This site mixes greasy and charged chemistry: a binder has to cover exposed hydrophobic side chains while accommodating the lysines, arginine and glutamate around them. The target is a bacterial addiction module toxin of the HicA family, and the binder is a nanobody.

Target sequence: MARITPIHWRKLLKIFQAEACILVGQTGDHLELKKAGAKRRIVIPKYRDIPVFIIENNLKTAGISRKRYFELQQKV

Starting nanobody: QVQLQESGGGSVQAGGSLKLSCAASGRIFYVELMGWFRQAPGQDREFVATILRVGVTAYADSVKGRFTISRDNAKNTGYLQMNSLKPEDTAVYYCAATVYGLDDPDRPYLYWGQGTQVTVSS

Residues are numbered sequentially along each chain, not by an antibody scheme. All structures and binding changes are computed predictions, not measurements.

At the start, the nanobody's CDR1 and CDR2 lie mainly against the target helix carrying Lys14, Gln17 and Ala18. CDR3 reaches the target's Trp9, Arg10 and Gln17 and the strand residues Ile22, Leu23, Gln26 and Leu31. Each candidate is built on the best design so far, called the reference, and compared with it.

Relative to the starting reference, Asp106 to Gln in CDR3 is predicted to disfavor complex formation. Aspartate forms a salt bridge with the target's Arg10, whereas glutamine offers only hydrogen bonds, and the binder's Pro108 also loses the target's Leu31. A charged partner probably suits this arginine better than a neutral one.

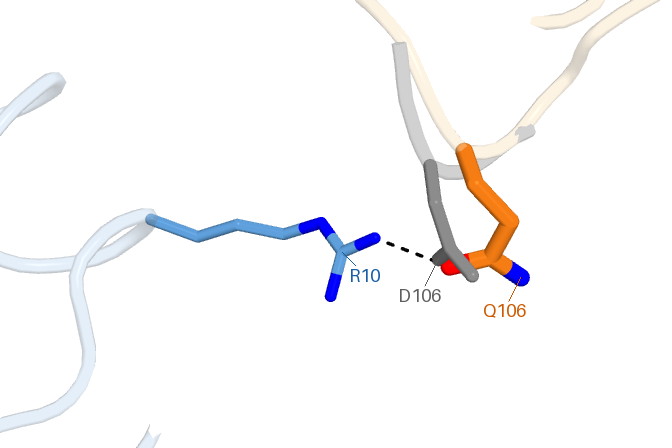
Asp106 to Gln beside the target's Arg10, with the old side chain gray, the new one orange and target residues blue. The close-ups each come from a single predicted structure, whose polar contacts are dashed; the text goes by what most predictions agree on, which may be fewer bonds.

Arg107 to Tyr, also in CDR3, makes predicted binding much weaker. The arginine sits near the target's Lys46, so removing its charge might relieve repulsion, yet the variant has no reliable placement on the target. The contacts do not explain this.

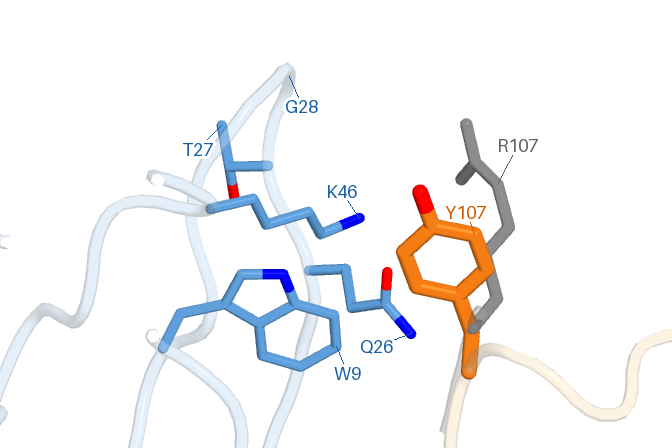
Arg107 to Tyr with the target's Trp9, Gln26, Thr27, Gly28 and Lys46.

With Tyr100 to Asn in CDR3, predicted affinity sinks far below the reference. Tyrosine only grazes the target's Trp9, Arg10 and Leu13, and asparagine makes no lasting contact. The binder's Pro108 again loses Leu31, while its Arg53 comes close to the target's like-charged Lys14. The ring may support the loop's shape more than it grips the target.

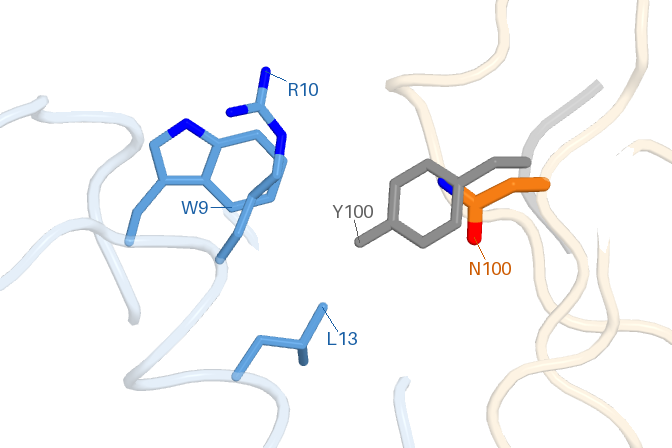
Tyr100 to Asn with the target's Trp9, Arg10 and Leu13.

In this binder, Leu33 to Trp in CDR1 with Pro105 to Phe in CDR3 boosts predicted binding. Tryptophan keeps leucine's packing against the target's Gln17 and Ile22 and adds a hydrogen bond to the Gln17 backbone, which a leucine side chain cannot make. Phe105 retains proline's main-chain hydrogen bond to the target's Arg10. CDR2 also shifts: Thr50 meets the target's Ala20, Leu52 trades Gln17 for Lys14, and Val56 leaves Ala18. The mutations cannot be credited separately here, and both enter the reference.

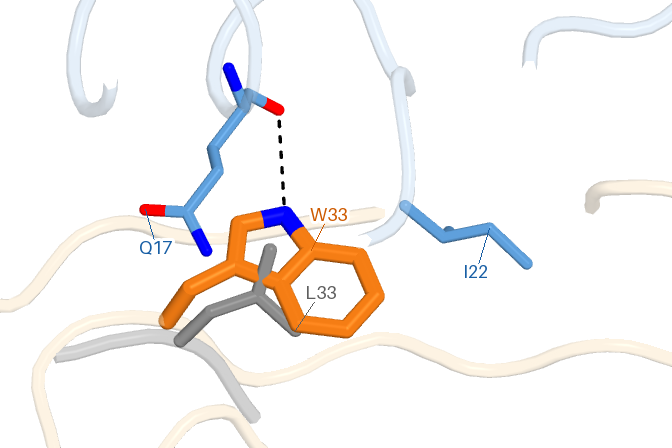
Leu33 to Trp with the target's Gln17 and Ile22.

For Ala58 to Lys in CDR2, the prediction is that binding improves. Alanine hardly reaches the target's Ala18, but lysine is long enough to lie against the target's Glu19 and form a salt bridge with it. That added pairing is the likely benefit, and Lys58 is carried forward.

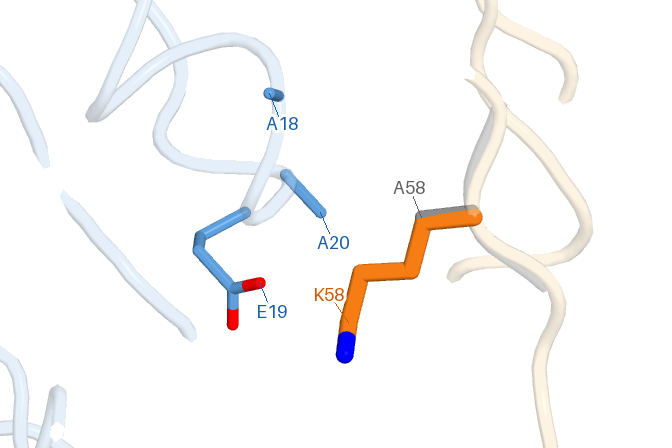
Ala58 to Lys with the target's Ala18, Glu19 and Ala20.

Relative to this reference, Lys58 to Ser with Arg107 to Lys seems to leave predicted complex formation about unchanged. Serine exchanges the Glu19 salt bridge for a hydrogen bond to the backbone of the target's Ala18. Arg107 by now rests on the target's Gln26, while lysine merely brushes Gln26 and Lys46, and the binder's Thr50 loses Ala20. Position 58 may accept more than one kind of polar contact, although the two mutations could be offsetting each other. The reference stays.

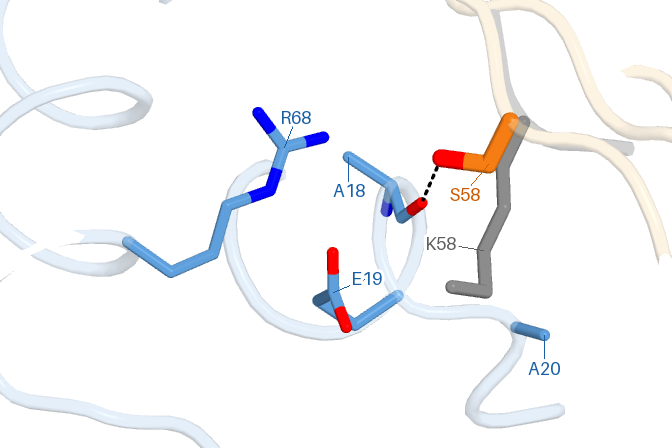
Lys58 to Ser with the target's Ala18, Glu19, Ala20 and Arg68.

Val54 to Met in CDR2 makes modelled binding far weaker. Valine lies at the fringe of the site, just touching the target's Lys75 and Val76, and the methionine variant cannot be placed with confidence. So little contact does not account for so large a loss.

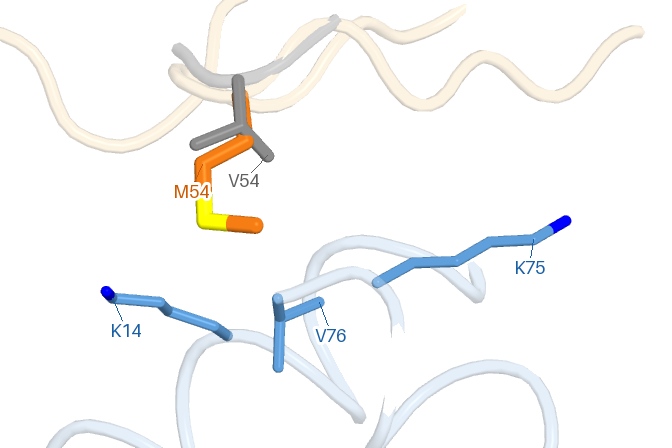
Val54 to Met, overlaid on the earlier design's pose, with the target's Lys14, Lys75 and Val76.

The variant combining Leu52 to Thr in CDR2 and Thr98 to Val in CDR3 has a predicted affinity far below the reference, with no dependable pose. Leu52 covers the target's Lys14, Ala18 and Val76, and threonine is shorter and more polar. Thr98 packs against and hydrogen-bonds to the target's Gln17, and valine has its shape but no hydroxyl. Either loss could be responsible.

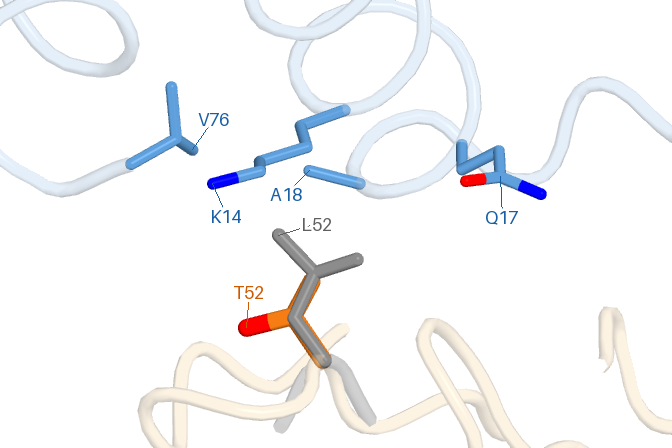
Leu52 to Thr, overlaid on the earlier design's pose, with the target's Lys14, Gln17, Ala18 and Val76.

Within CDR3, Phe105 to Tyr with Leu110 to Gly raises predicted binding. Phe105 has only a marginal contact with the target's Arg10 in this reference, and Tyr105 restores the main-chain hydrogen bond. Glycine gives up most of leucine's contact with the target's Leu23, and the binder's Pro108 loses its hydrogen bond to Gln26, but framework Trp112 now settles against the target's Ile22. Removing a side chain may let the loop reseat, though neither mutation is tested alone. Both join the reference.

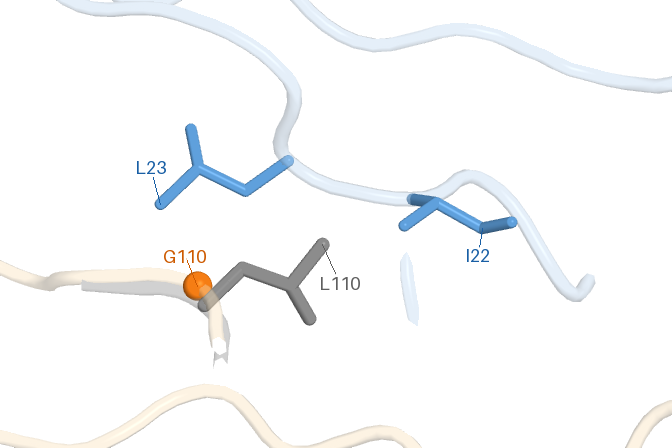
Leu110 to Gly with the target's Ile22 and Leu23.

For Pro108 to Leu with Tyr109 to Phe, both in CDR3, computed binding worsens. Proline nestles among the target's Trp9, Leu13, Leu23 and Leu31. Leucine keeps Trp9 and Leu13 and gains a main-chain hydrogen bond to Gln26, but loses the two strand leucines. Position 109 loses its light touch on Leu23, and the binder's Thr98 stops packing on Gln17. Proline's compact ring may simply fit this hydrophobic patch better.

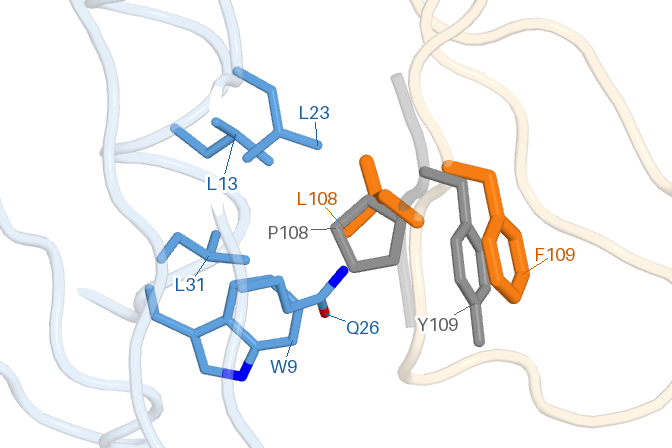
Pro108 to Leu and Tyr109 to Phe with the target's Trp9, Leu13, Leu23, Gln26 and Leu31.

Against the reference, Thr50 to Phe in CDR2 with Thr98 to Ser in CDR3 is predicted to disfavor the complex strongly, leaving its geometry uncertain. Thr50 sits against the target's Ala20, where a phenyl ring may not fit. Serine keeps a hydroxyl for the target's Gln17 but lacks the methyl group that could help threonine pack there.

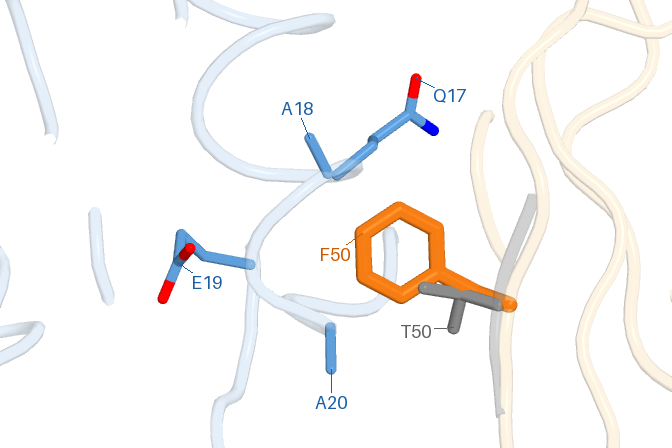
Thr50 to Phe, overlaid on the earlier design's pose, with the target's Gln17, Ala18, Glu19 and Ala20.

Val56 to Lys in CDR2 with Asp106 to Gly in CDR3 makes expected binding much weaker, and no trustworthy pose emerges. Lysine puts a positive charge where valine leans on the target's Lys75. Glycine removes the salt bridge to the target's Arg10 and may loosen a backbone that now hydrogen-bonds to the target's Lys46. Both changes plausibly suit a basic surface poorly.

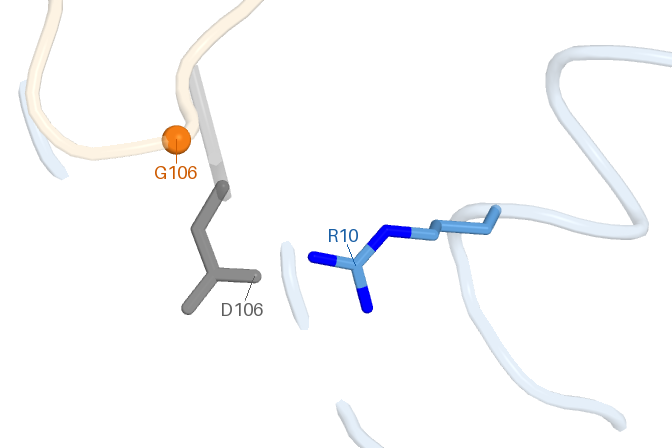
Asp106 to Gly, overlaid on the earlier design's pose, with the target's Arg10.

With Glu32 to Tyr in CDR1 and Pro108 to Asp in CDR3, modelled affinity drops far below the reference, and the binder's placement is unresolved. Tyrosine replaces an acid lying against the target's Lys14, while aspartate brings charge to the hydrophobic patch that proline covers. Burying a carboxylate there would be costly, but the two effects are not separated.

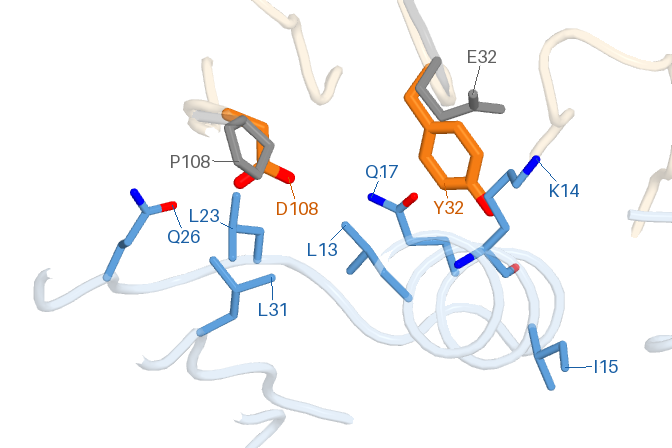
Pro108 to Asp and Glu32 to Tyr, overlaid on the earlier design's pose, with the target's Leu13, Lys14, Ile15, Gln17, Leu23, Gln26 and Leu31.

In this binder, returning CDR1's Trp33 to Leu sharply reduces predicted binding and leaves no convincing pose. This single mutation shows that the reference depends on tryptophan, probably for its packing on the target's Gln17 and its hydrogen bond to that residue's backbone. The starting design does dock with leucine, so the dependence appears to vary with the surrounding sequence.

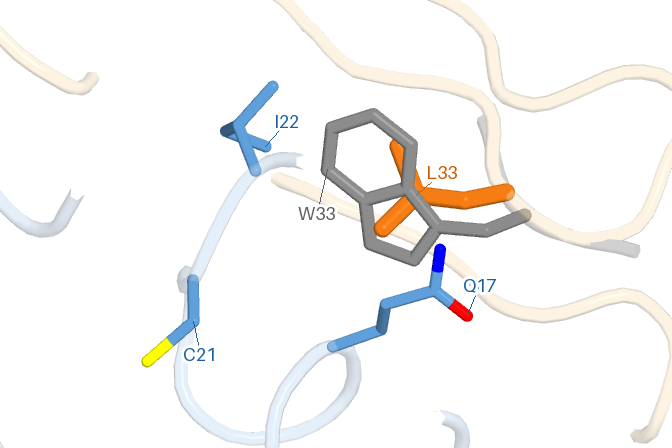
Trp33 to Leu with the target's Gln17, Cys21 and Ile22.

For Val56 to Ser in CDR2 with Tyr105 to Asp in CDR3, predicted binding worsens greatly, without a settled pose. Serine offers less nonpolar surface to the target's Lys75. Aspartate might seem a natural partner for the target's Arg10, but position 105 bonds to it through the main chain, and the binder's Asp106 already supplies the charge. Which mutation matters more is unclear.

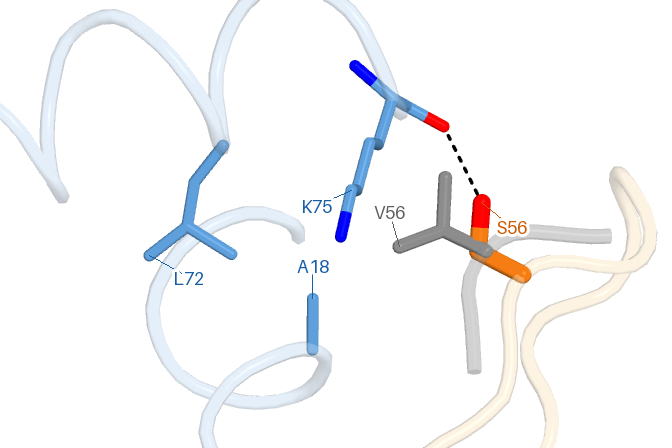
Val56 to Ser with the target's Ala18, Leu72 and Lys75.

Relative to the reference, Trp33 to Tyr in CDR1 with Thr98 to Ser in CDR3 is computed to disfavor the complex heavily, with no secure placement. Both original residues pack on and hydrogen-bond to the target's Gln17. Their replacements can still donate hydrogen bonds, which suggests that size and geometry matter here too.

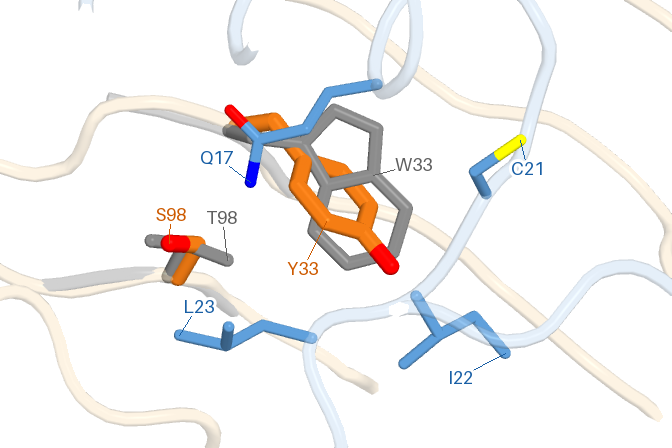
Trp33 to Tyr and Thr98 to Ser, overlaid on the earlier design's pose, with the target's Gln17, Cys21, Ile22 and Leu23.

The best design overall carries Leu33 to Trp, Ala58 to Lys, Pro105 to Tyr and Leu110 to Gly. It has a confidently modelled interface and is predicted to bind far better than the start.

Final nanobody: QVQLQESGGGSVQAGGSLKLSCAASGRIFYVEWMGWFRQAPGQDREFVATILRVGVTKYADSVKGRFTISRDNAKNTGYLQMNSLKPEDTAVYYCAATVYGLDDYDRPYGYWGQGTQVTVSS

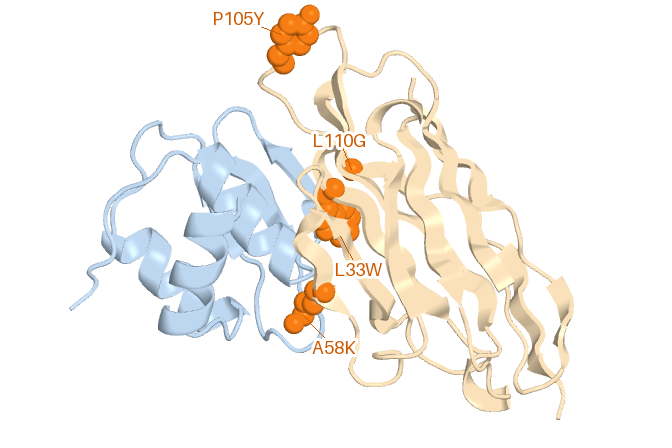
The whole final complex, with the target pale blue, the binder pale orange and side chains that differ from the start as orange spheres.

The predictions favor a binder that holds the target's Gln17 with both packing and hydrogen bonds, using tryptophan at 33 and threonine at 98, although Thr98 is never changed alone. They favor proline at 108 on the patch formed by the target's Trp9, Leu13, Leu23 and Leu31, an acid at 106 for Arg10, and lysine at 58 for Glu19, with serine a possible alternative. The binder's Phe37 and Trp112 cover the target's Ile22, Phe47 and Thr50 cover Ala20, and aliphatic Leu52 and Val56 meet the helical surface around Ala18 and Lys75.

The predictions argue against removing the charge at 106 or shrinking Trp33. With less certainty, since these mutations come in pairs, they discourage charge at 108, bulk at 50 and polar residues at 52 or 56. The binder's Val54, Tyr100 and Arg107 also deserve caution, because a residue with little direct contact can still matter greatly to the predicted complex.